Mutating an antibody Fv against an actinomycete acyl carrier protein

Target, an acyl carrier protein from Actinomycetes: MNVHQATALFRRVLENPEVTAESDFFDAGGDSLLATRVLSAVARDHGVELTFEDFLLAPTPATLAGAVSAGAVSGGAVSGGAVPTGAVSGGAVSAGAVSDGAVSGGPR

Starting Fv: VH: QVQLQESGPGLVKPSETLSLTCSISGVSIRLYVWSWIRQSPGKGLEWIGYIDVEGDAAYNPSLKSRLTISVDTSKNQFSLKITSVTAADTAVYYCASDTTVTEDDGGYWGQGTPVTVSS VL: EIVLTQSPATLSVSPGGRASLSCRASQSIQNSLSWYQQKPGQAPRLVIYGASNRATDISPRFSGSRSGTDFNLTISRMQSGDFAVYFCQQTNDDPYTFGQGTKLEIK

Predicted structure:
Amino acid sequence: MNVHQATALFRRVLENPEVTAESDFFDAGGDSLLATRVLSAVARDHGVELTFEDFLLAPTPATLAGAVSAGAVSGGAVSGGAVPTGAVSGGAVSAGAVSDGAVSGGPR
Amino acid sequence: QVQLQESGPGLVKPSETLSLTCSISGVSIRLYVWSWIRQSPGKGLEWIGYIDVEGDAAYNPSLKSRLTISVDTSKNQFSLKITSVTAADTAVYYCASDTTVTEDDGGYWGQGTPVTVSS
Amino acid sequence: EIVLTQSPATLSVSPGGRASLSCRASQSIQNSLSWYQQKPGQAPRLVIYGASNRATDISPRFSGSRSGTDFNLTISRMQSGDFAVYFCQQTNDDPYTFGQGTKLEIK
């Protein structure tokens, strides 16, 4: 999914043609029901299953496109709650530095 | 009720510019990413490129140096230009929405318009 | 660029029969594969998107599946309106590409 597709998807689900790549889904009139429609469309079109929590961390078309592309690159095996444990900001966990339930690891 | 209609000259001379317009009705052009596709007996179906309403386009690399896709949101239209055409550009040209669908829409195509490149 | 290889080139099926059409991608495209039906003189019509999801108003007799880079379209209980040319398309990577088609004809 590219940013243009994600922006168009938000516009259709929200019925809001003024959405941009930086528009927050919820600020632009979204709710949890409409968010479910976005996540369902992503799963159907791209085979990437994002949780609602994943979407809350990526609530703009630009960030959603990034999250979907990251899931596609990892072969569709996105860790549920792609949350590095502890206080680390989300990041690539390709190294063994990610703690299971501990700090560090999953940055960015 | 969504309808896409291609329009433009059906005959273009070699070395000149092919110019087509897609008129969209029943939906705002802002709601989809839009594509041009062509079909010829020699190459089958070929994706030409897409554009969004912010004017960002992507082109098939085989044609990129000769292509311009543009959008006019005030007219609910987008267009295709191919410069320096040859007989290899003879095809039926389609405009279409992207295949990213919500539960109940998407995947719209025009009827197609034949273009012949001939002296 | 990603090559989509369709097989067979032509498939003959009796009315009421079952057809299975193949599309193989030259590299991973995830589920970003669509199937189109085209009848003479008409635009392609979307049948399947996301490898396995039926487009709007498409009969449940049409089914799509994926195994790795191998994709299949299955049509059960073939009706007269199902005899057409079928194309696969990938939209995972630019440039988007199509297969060369499978002609599904009456046996």

The site covers a helical stretch of the target from H4 to V13, the loops on either side, a second helical patch from R37 to H46, and nearby G47 and A72. In the starting design, the heavy chain lies against H4, Q5, R11 and R12, while the light chain meets R44 to G47. Antibody residues carry the prefix H: (heavy) or L: (light) and are numbered sequentially along each chain. Unprefixed residues belong to the target.

All structures and changes in binding described here are computational predictions, not experimental observations. Each round mutates the best design so far, and only a variant that ranks higher is carried forward.

Round 1. H:D52L, in CDR-H2, ranks far higher than the starting design and is kept. The aspartate hydrogen-bonds to H4 and rests against it. Leucine gives up that bond but lies along H4, T7, A8 and R11. Nearby, H:E54 loses its salt bridge to R11, while H:V53 gains a backbone hydrogen bond to R11 and H:R30 pairs with E18. Covering this face of the helix with a nonpolar side chain appears to be worth more than the polar contacts surrendered.

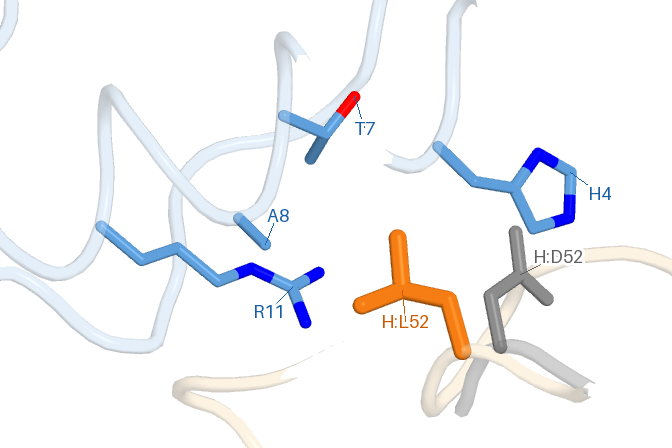
H:D52L beside H4, T7, A8 and R11, with the old side chain in gray, the new one in orange and target residues in blue. Each close-up shows one of several predicted models, with close polar atoms joined by dashes; a bond that most other predictions lack is treated as absent in the text.

Round 2. L:G50N, in CDR-L2, underperforms in silico. Glycine only grazes R44 and D45, and asparagine extends that faint contact to H46 and G47 without forming a bond. The pose shifts, separating H:T102 from R12 and breaking the hydrogen bond from L:Y96 to Q5. There may be little room for a side chain here.

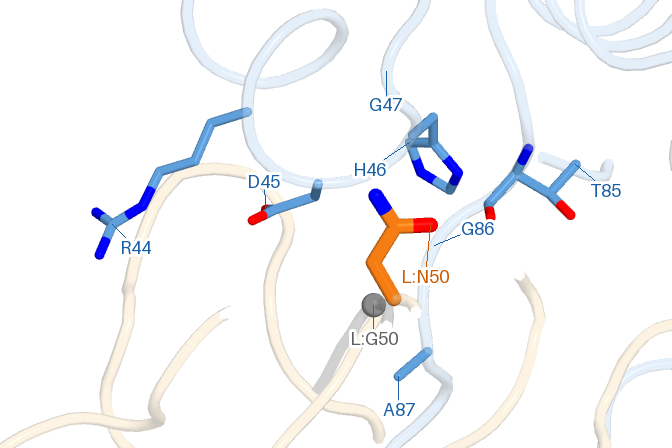
L:G50N near R44, D45, H46 and G47, with the old binder superposed on the new pose.

Round 3. Together, H:L52D and H:E103F rank far lower. The restored aspartate regains its hydrogen bond to H4 but leaves T7, A8 and R11. In CDR-H3, phenylalanine replaces a salt bridge to R37 with packing against V13 and R37. Given round 1, losing the leucine probably explains much of the drop, and the phenylalanine's own effect is unknown.

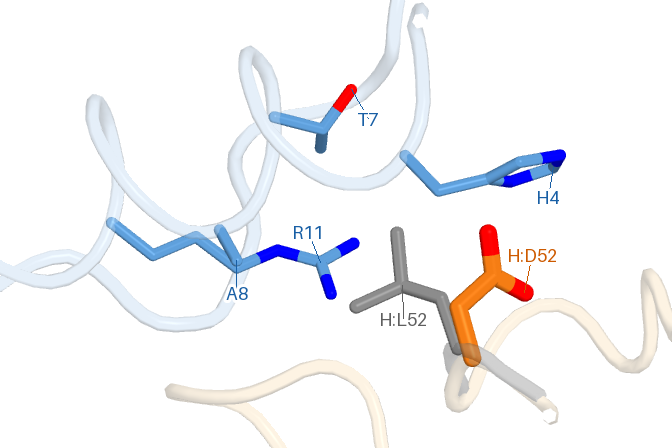
H:L52D beside H4, T7, A8 and R11.

Round 4. With L:S32N in CDR-L1, the design ranks lower. Serine and asparagine both hydrogen-bond to H46, so the larger residue adds no new interaction. H:T102 loses its contact with R12, but the local contacts offer no clear explanation.

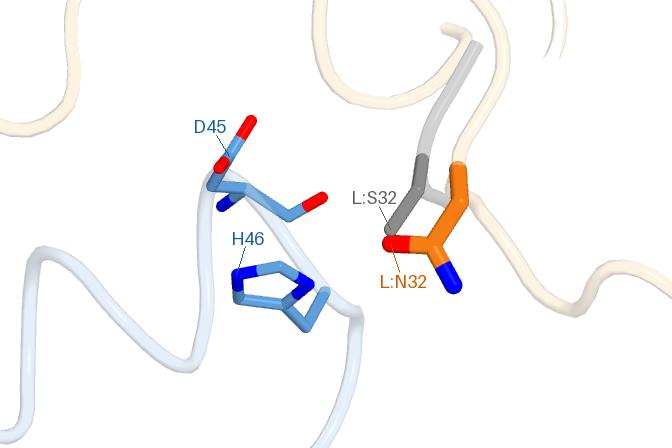
L:S32N next to D45 and H46.

Round 5. H:Y32Q, in CDR-H1, underperforms the best design so far in silico. Both residues lie against R12, and a new hydrogen bond from L:Q30 to the V68 backbone does not compensate. An aromatic ring plausibly gives arginine a better surface than a flexible amide does, being broad and capable of cation-π interaction.

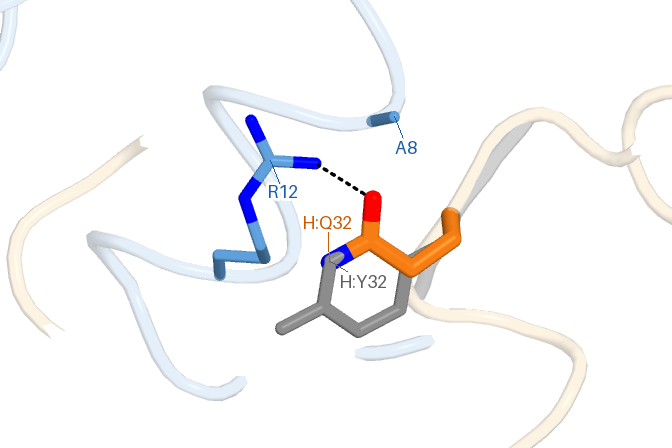
H:Y32Q near A8 and R12.

Round 6. The pair H:Y50Q and L:Y49E leaves the ranking about level and is not kept. In CDR-H2, tyrosine hydrogen-bonds to N2 and contacts H4, whereas glutamine only brushes N2. In the light-chain framework, glutamate turns packing on R44 into a salt bridge but brings negative charge close to D45. The pose shifts and H:D98 pairs with R12. Gains and losses may simply cancel.

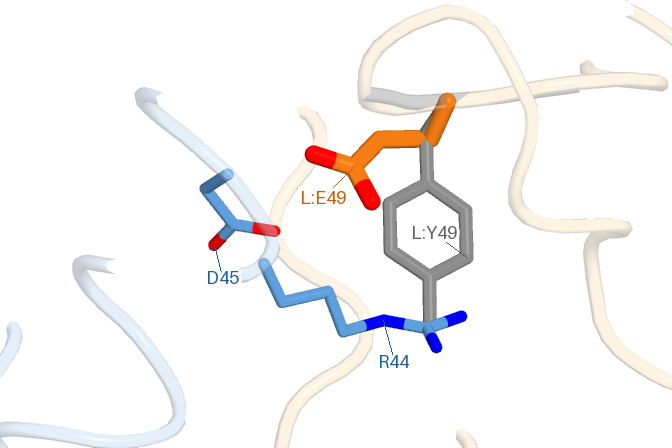
L:Y49E beside R44 and D45, with the old binder overlaid on the new pose.

Round 7. Combining H:Y32I with L:N92D gives a design that ranks far lower. Isoleucine still touches R12, but H:T102 no longer does. In CDR-L3, the aspartate loses the asparagine's marginal contact with M1. The result fits a preference for a ring at H:32, although the two mutations cannot be separated.

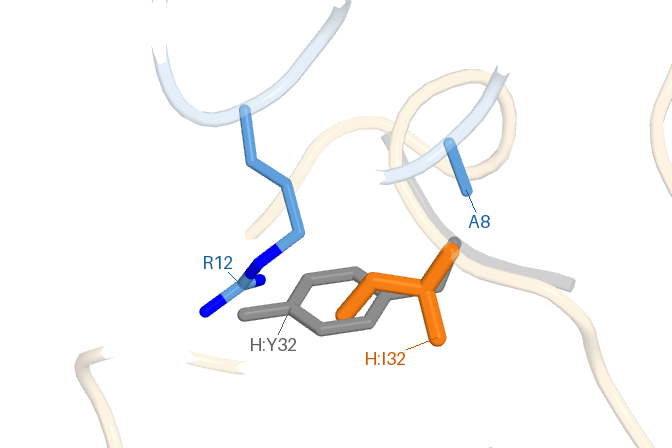
H:Y32I near A8 and R12.

Round 8. H:R30N with H:L52T underperforms in silico by a wide margin. In CDR-H1, asparagine preserves the contacts with P17 and the backbone hydrogen bond to R11. It removes a like charge near R11, but also the salt bridge to E18. The shorter threonine reaches only H4, and the backbone bonds from H:V53 to R11 and H:D56 to H4 disappear. Either mutation could be costly.

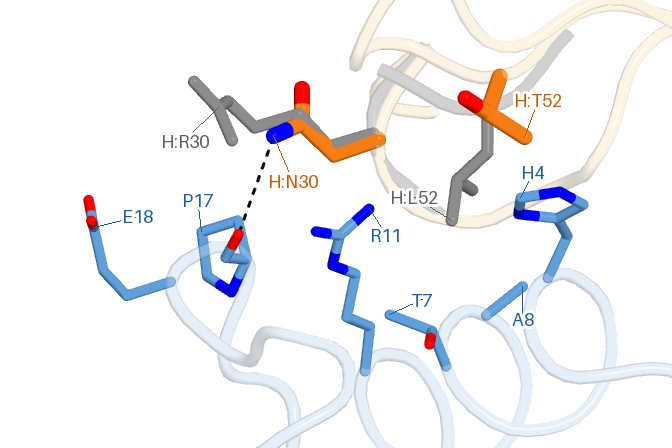
H:R30N and H:L52T with H4, T7, A8, R11, P17 and E18.

Round 9. The variant carrying H:L31K and H:T100L ranks lower. In CDR-H1, lysine keeps the backbone hydrogen bond to R12 and lies against that residue, but abandons R11 and P17. H:R30 also loses E18. In CDR-H3, threonine touches only D45, while leucine adds M1, Q5, L9 and a backbone bond to R12. Placing a positive charge beside two arginines may outweigh this broader packing.

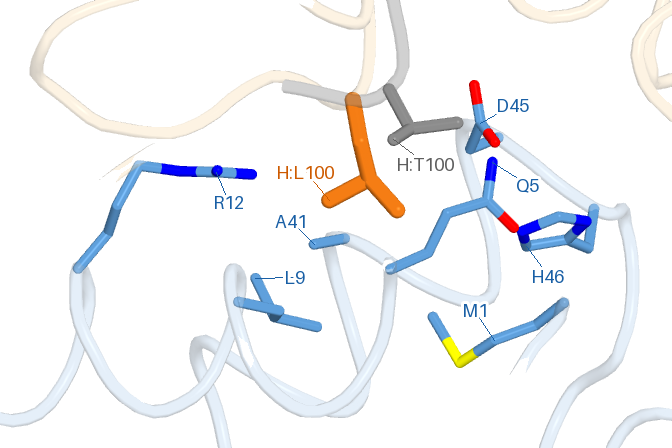
H:T100L among M1, Q5, L9, R12 and D45.

Round 10. L:Y96F, in CDR-L3, ranks about the same and is set aside. Removing the hydroxyl eliminates hydrogen bonds to N2 and Q5, leaving the ring in faint contact with both. These bonds seem to add little to predicted binding, perhaps because water can satisfy the same groups.

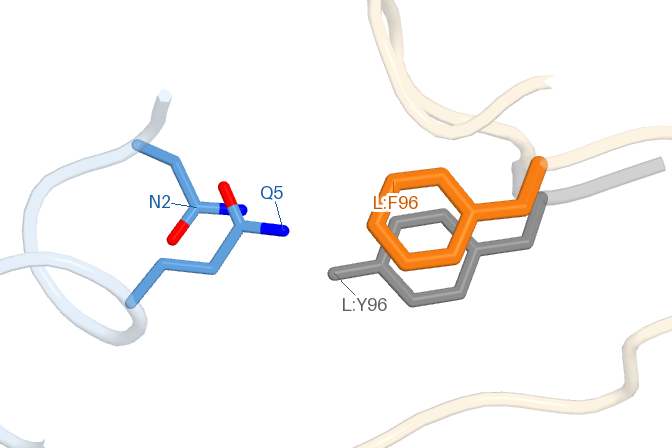
L:Y96F beside N2 and Q5.

Round 11. H:L31F and H:E103D together outperform the best design so far in silico, and both are carried forward. Phenylalanine retains the leucine's contacts with R11 and P17 and its backbone bond to R12, and now also packs against R12 and E15. The shorter aspartate loses the salt bridge to R37 and has no stable partner. The ring's wider coverage is the likelier source of the gain, though neither mutation is tested alone.

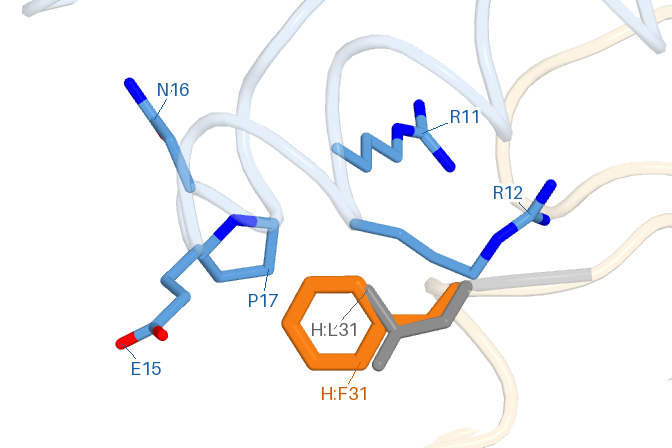
H:L31F against R11, R12, E15 and P17, with the old binder superposed on the new pose.

Round 12. With H:Y32R and L:Y49H, the design ranks much lower. Arginine stays against R12 but sets one positive charge beside another. Histidine keeps the tyrosine's hydrogen bond to R44, packs against it and adds a bond to D45. Elsewhere, H:D98 pairs with R12 and H:V53 loses its backbone bond to R11. Repulsion and loss of the ring at H:32 are plausible causes, but the histidine may contribute too.

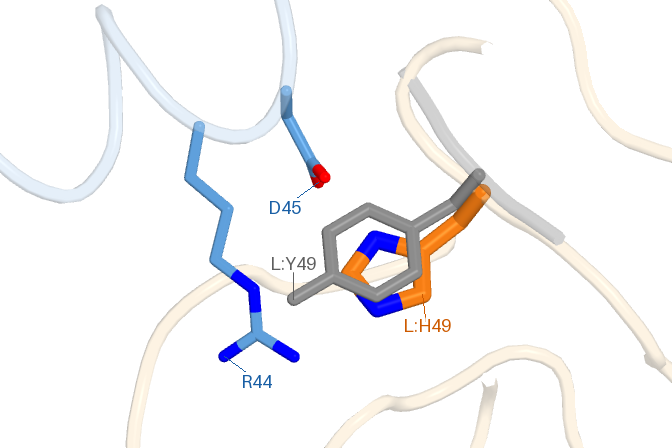
L:Y49H beside R44 and D45.

Round 13. H:F31S underperforms heavily in silico. Serine holds on to R12, including the backbone hydrogen bond, but leaves R11, E15 and P17 uncovered. New hydrogen bonds from H:T100 to R12 and D45 do not rescue it. As a single mutation, this is good evidence that the side chain at H:31 matters, probably through the surface it buries.

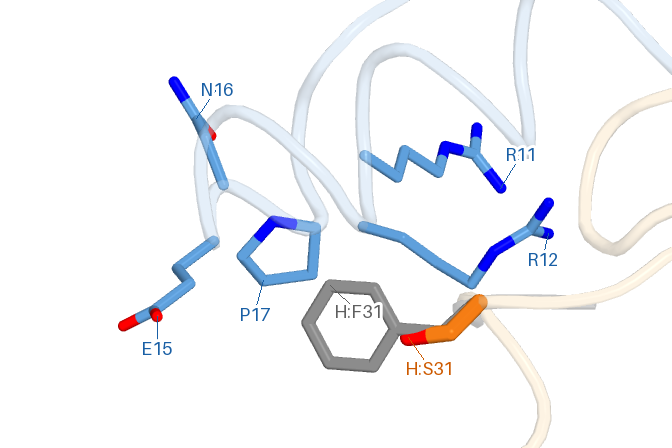
H:F31S near R11, R12, E15 and P17.

Round 14. L:Q30N, in CDR-L1, makes no appreciable difference to the ranking, so glutamine stays. Both amides rest against A72, and this contact seems indifferent to the small change in length.

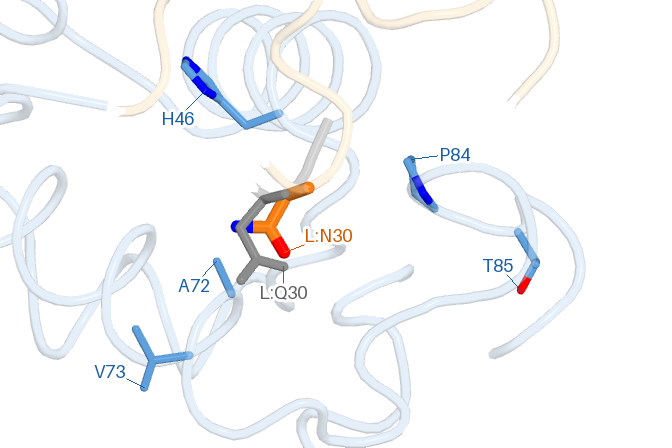
L:Q30N near H46, A72 and V73.

Round 15. The combination of H:Y50E and H:T100I ranks higher and becomes the best design so far. Glutamate keeps the hydrogen bond to N2 but gives up packing on H4. Isoleucine exchanges the contact with D45 for packing on Q5 and a backbone bond to R12. As the pose shifts, H:V33 meets Q5, H:D98 forms a salt bridge with R12, and the H:V101 backbone bonds to R44. Better seating of CDR-H3 may explain the gain, which belongs to the pair.

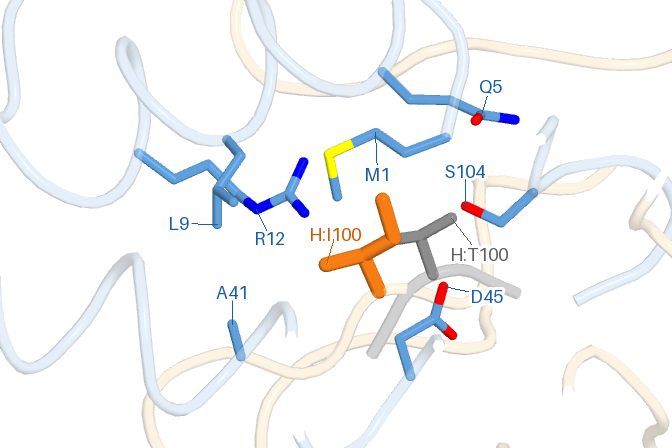
H:T100I among M1, Q5, L9, R12 and D45.

Round 16. H:G107Y, in CDR-H3, ranks roughly level and is not adopted. Neither residue makes lasting contact with the target. The pose shifts, bringing H:I100 to D45, H:D105 to R12 and H:D104 into a salt bridge with R37, yet these additions yield no net predicted benefit.

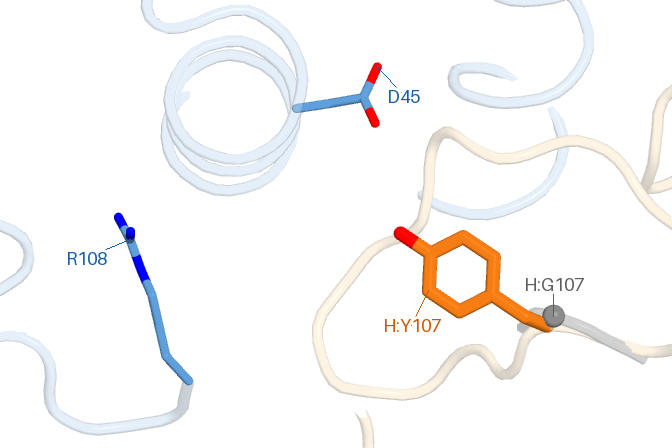
H:G107Y with D45 and R108.

Round 17. Reverting two positions with H:F31L and H:L52D makes the design rank far lower. Leucine at H:31 no longer packs on R12 or E15, and aspartate at H:52 trades T7 and R11 for a hydrogen bond to H4. The pose shifts, and H:V53, H:D56 and H:V101 lose their backbone bonds. As in rounds 3 and 8, the salt bridge from H:E54 to R11 returns without making up the loss.

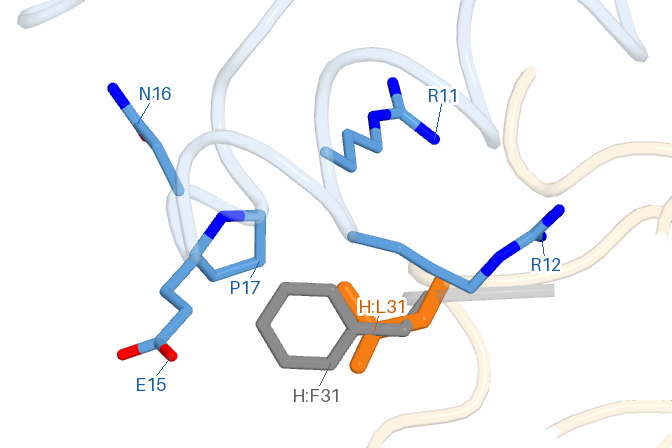
H:F31L against R11, R12, E15 and P17.

Round 18. H:L52Y paired with H:I100V strongly underperforms in silico. Tyrosine covers H4, T7 and A8 and hydrogen-bonds to R11. Valine keeps Q5 and the backbone bond to R12 while adding M1 and D45. However, the pose shifts, H:R30 loses E18, and H:V53 and H:D56 lose their backbone bonds. The tyrosine may be too bulky for CDR-H2 to sit closely, though an effect of the valine cannot be excluded.

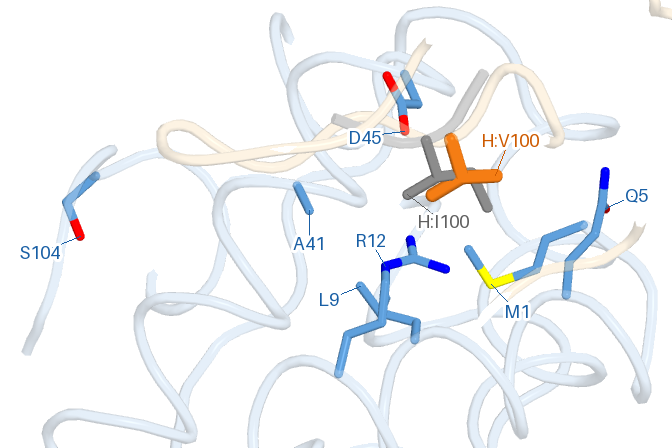
H:I100V among M1, Q5, L9, R12 and D45.

The best design overall comes from round 15 and carries H:L31F, H:Y50E, H:D52L, H:T100I and H:E103D. It ranks far higher than the starting design, and its interface is predicted with confidence.

Final Fv: VH: QVQLQESGPGLVKPSETLSLTCSISGVSIRFYVWSWIRQSPGKGLEWIGEILVEGDAAYNPSLKSRLTISVDTSKNQFSLKITSVTAADTAVYYCASDTIVTDDDGGYWGQGTPVTVSS VL: EIVLTQSPATLSVSPGGRASLSCRASQSIQNSLSWYQQKPGQAPRLVIYGASNRATDISPRFSGSRSGTDFNLTISRMQSGDFAVYFCQQTNDDPYTFGQGTKLEIK

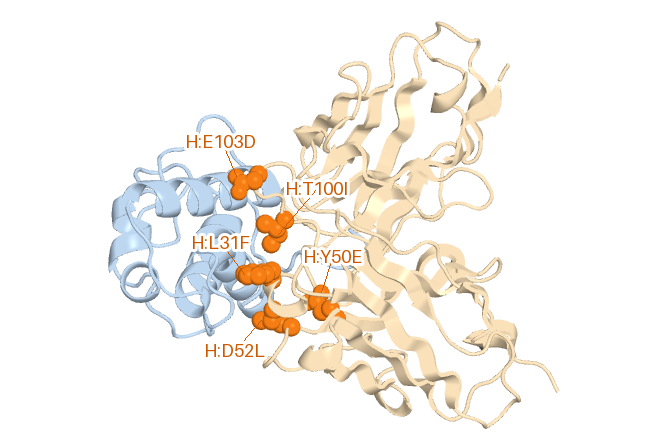
The whole final complex, with the target in pale blue, the binder in pale orange and side chains that differ from the start as orange spheres.

The predictions favor a binder that covers the target's helix from H4 to R12 and the loop after it with well-fitted nonpolar side chains. The clearest preferences are leucine at H:52, along H4, T7 and R11, and a large hydrophobic residue at H:31, with phenylalanine spanning R11, R12, E15 and P17. Tyrosine at H:32 is preferred against R12. Isoleucine at H:100, on Q5, and glutamate at H:50, bonded to N2, are supported only as a pair. Around these, the best model has salt bridges from H:R30 to E18 and H:D98 to R12, and backbone bonds to H4, R11, R12 and R44.

On the light chain, the predictions favor keeping L:G50 and L:S32 small beside R44 to H46, while L:30 and L:96 tolerate conservative changes. They disfavor serine at H:31 and aspartate at H:52. With less certainty, they also argue against threonine or tyrosine at H:52 and positive charge at H:31 or H:32. An extra hydrogen bond or salt bridge is not expected to repay lost packing on this helix.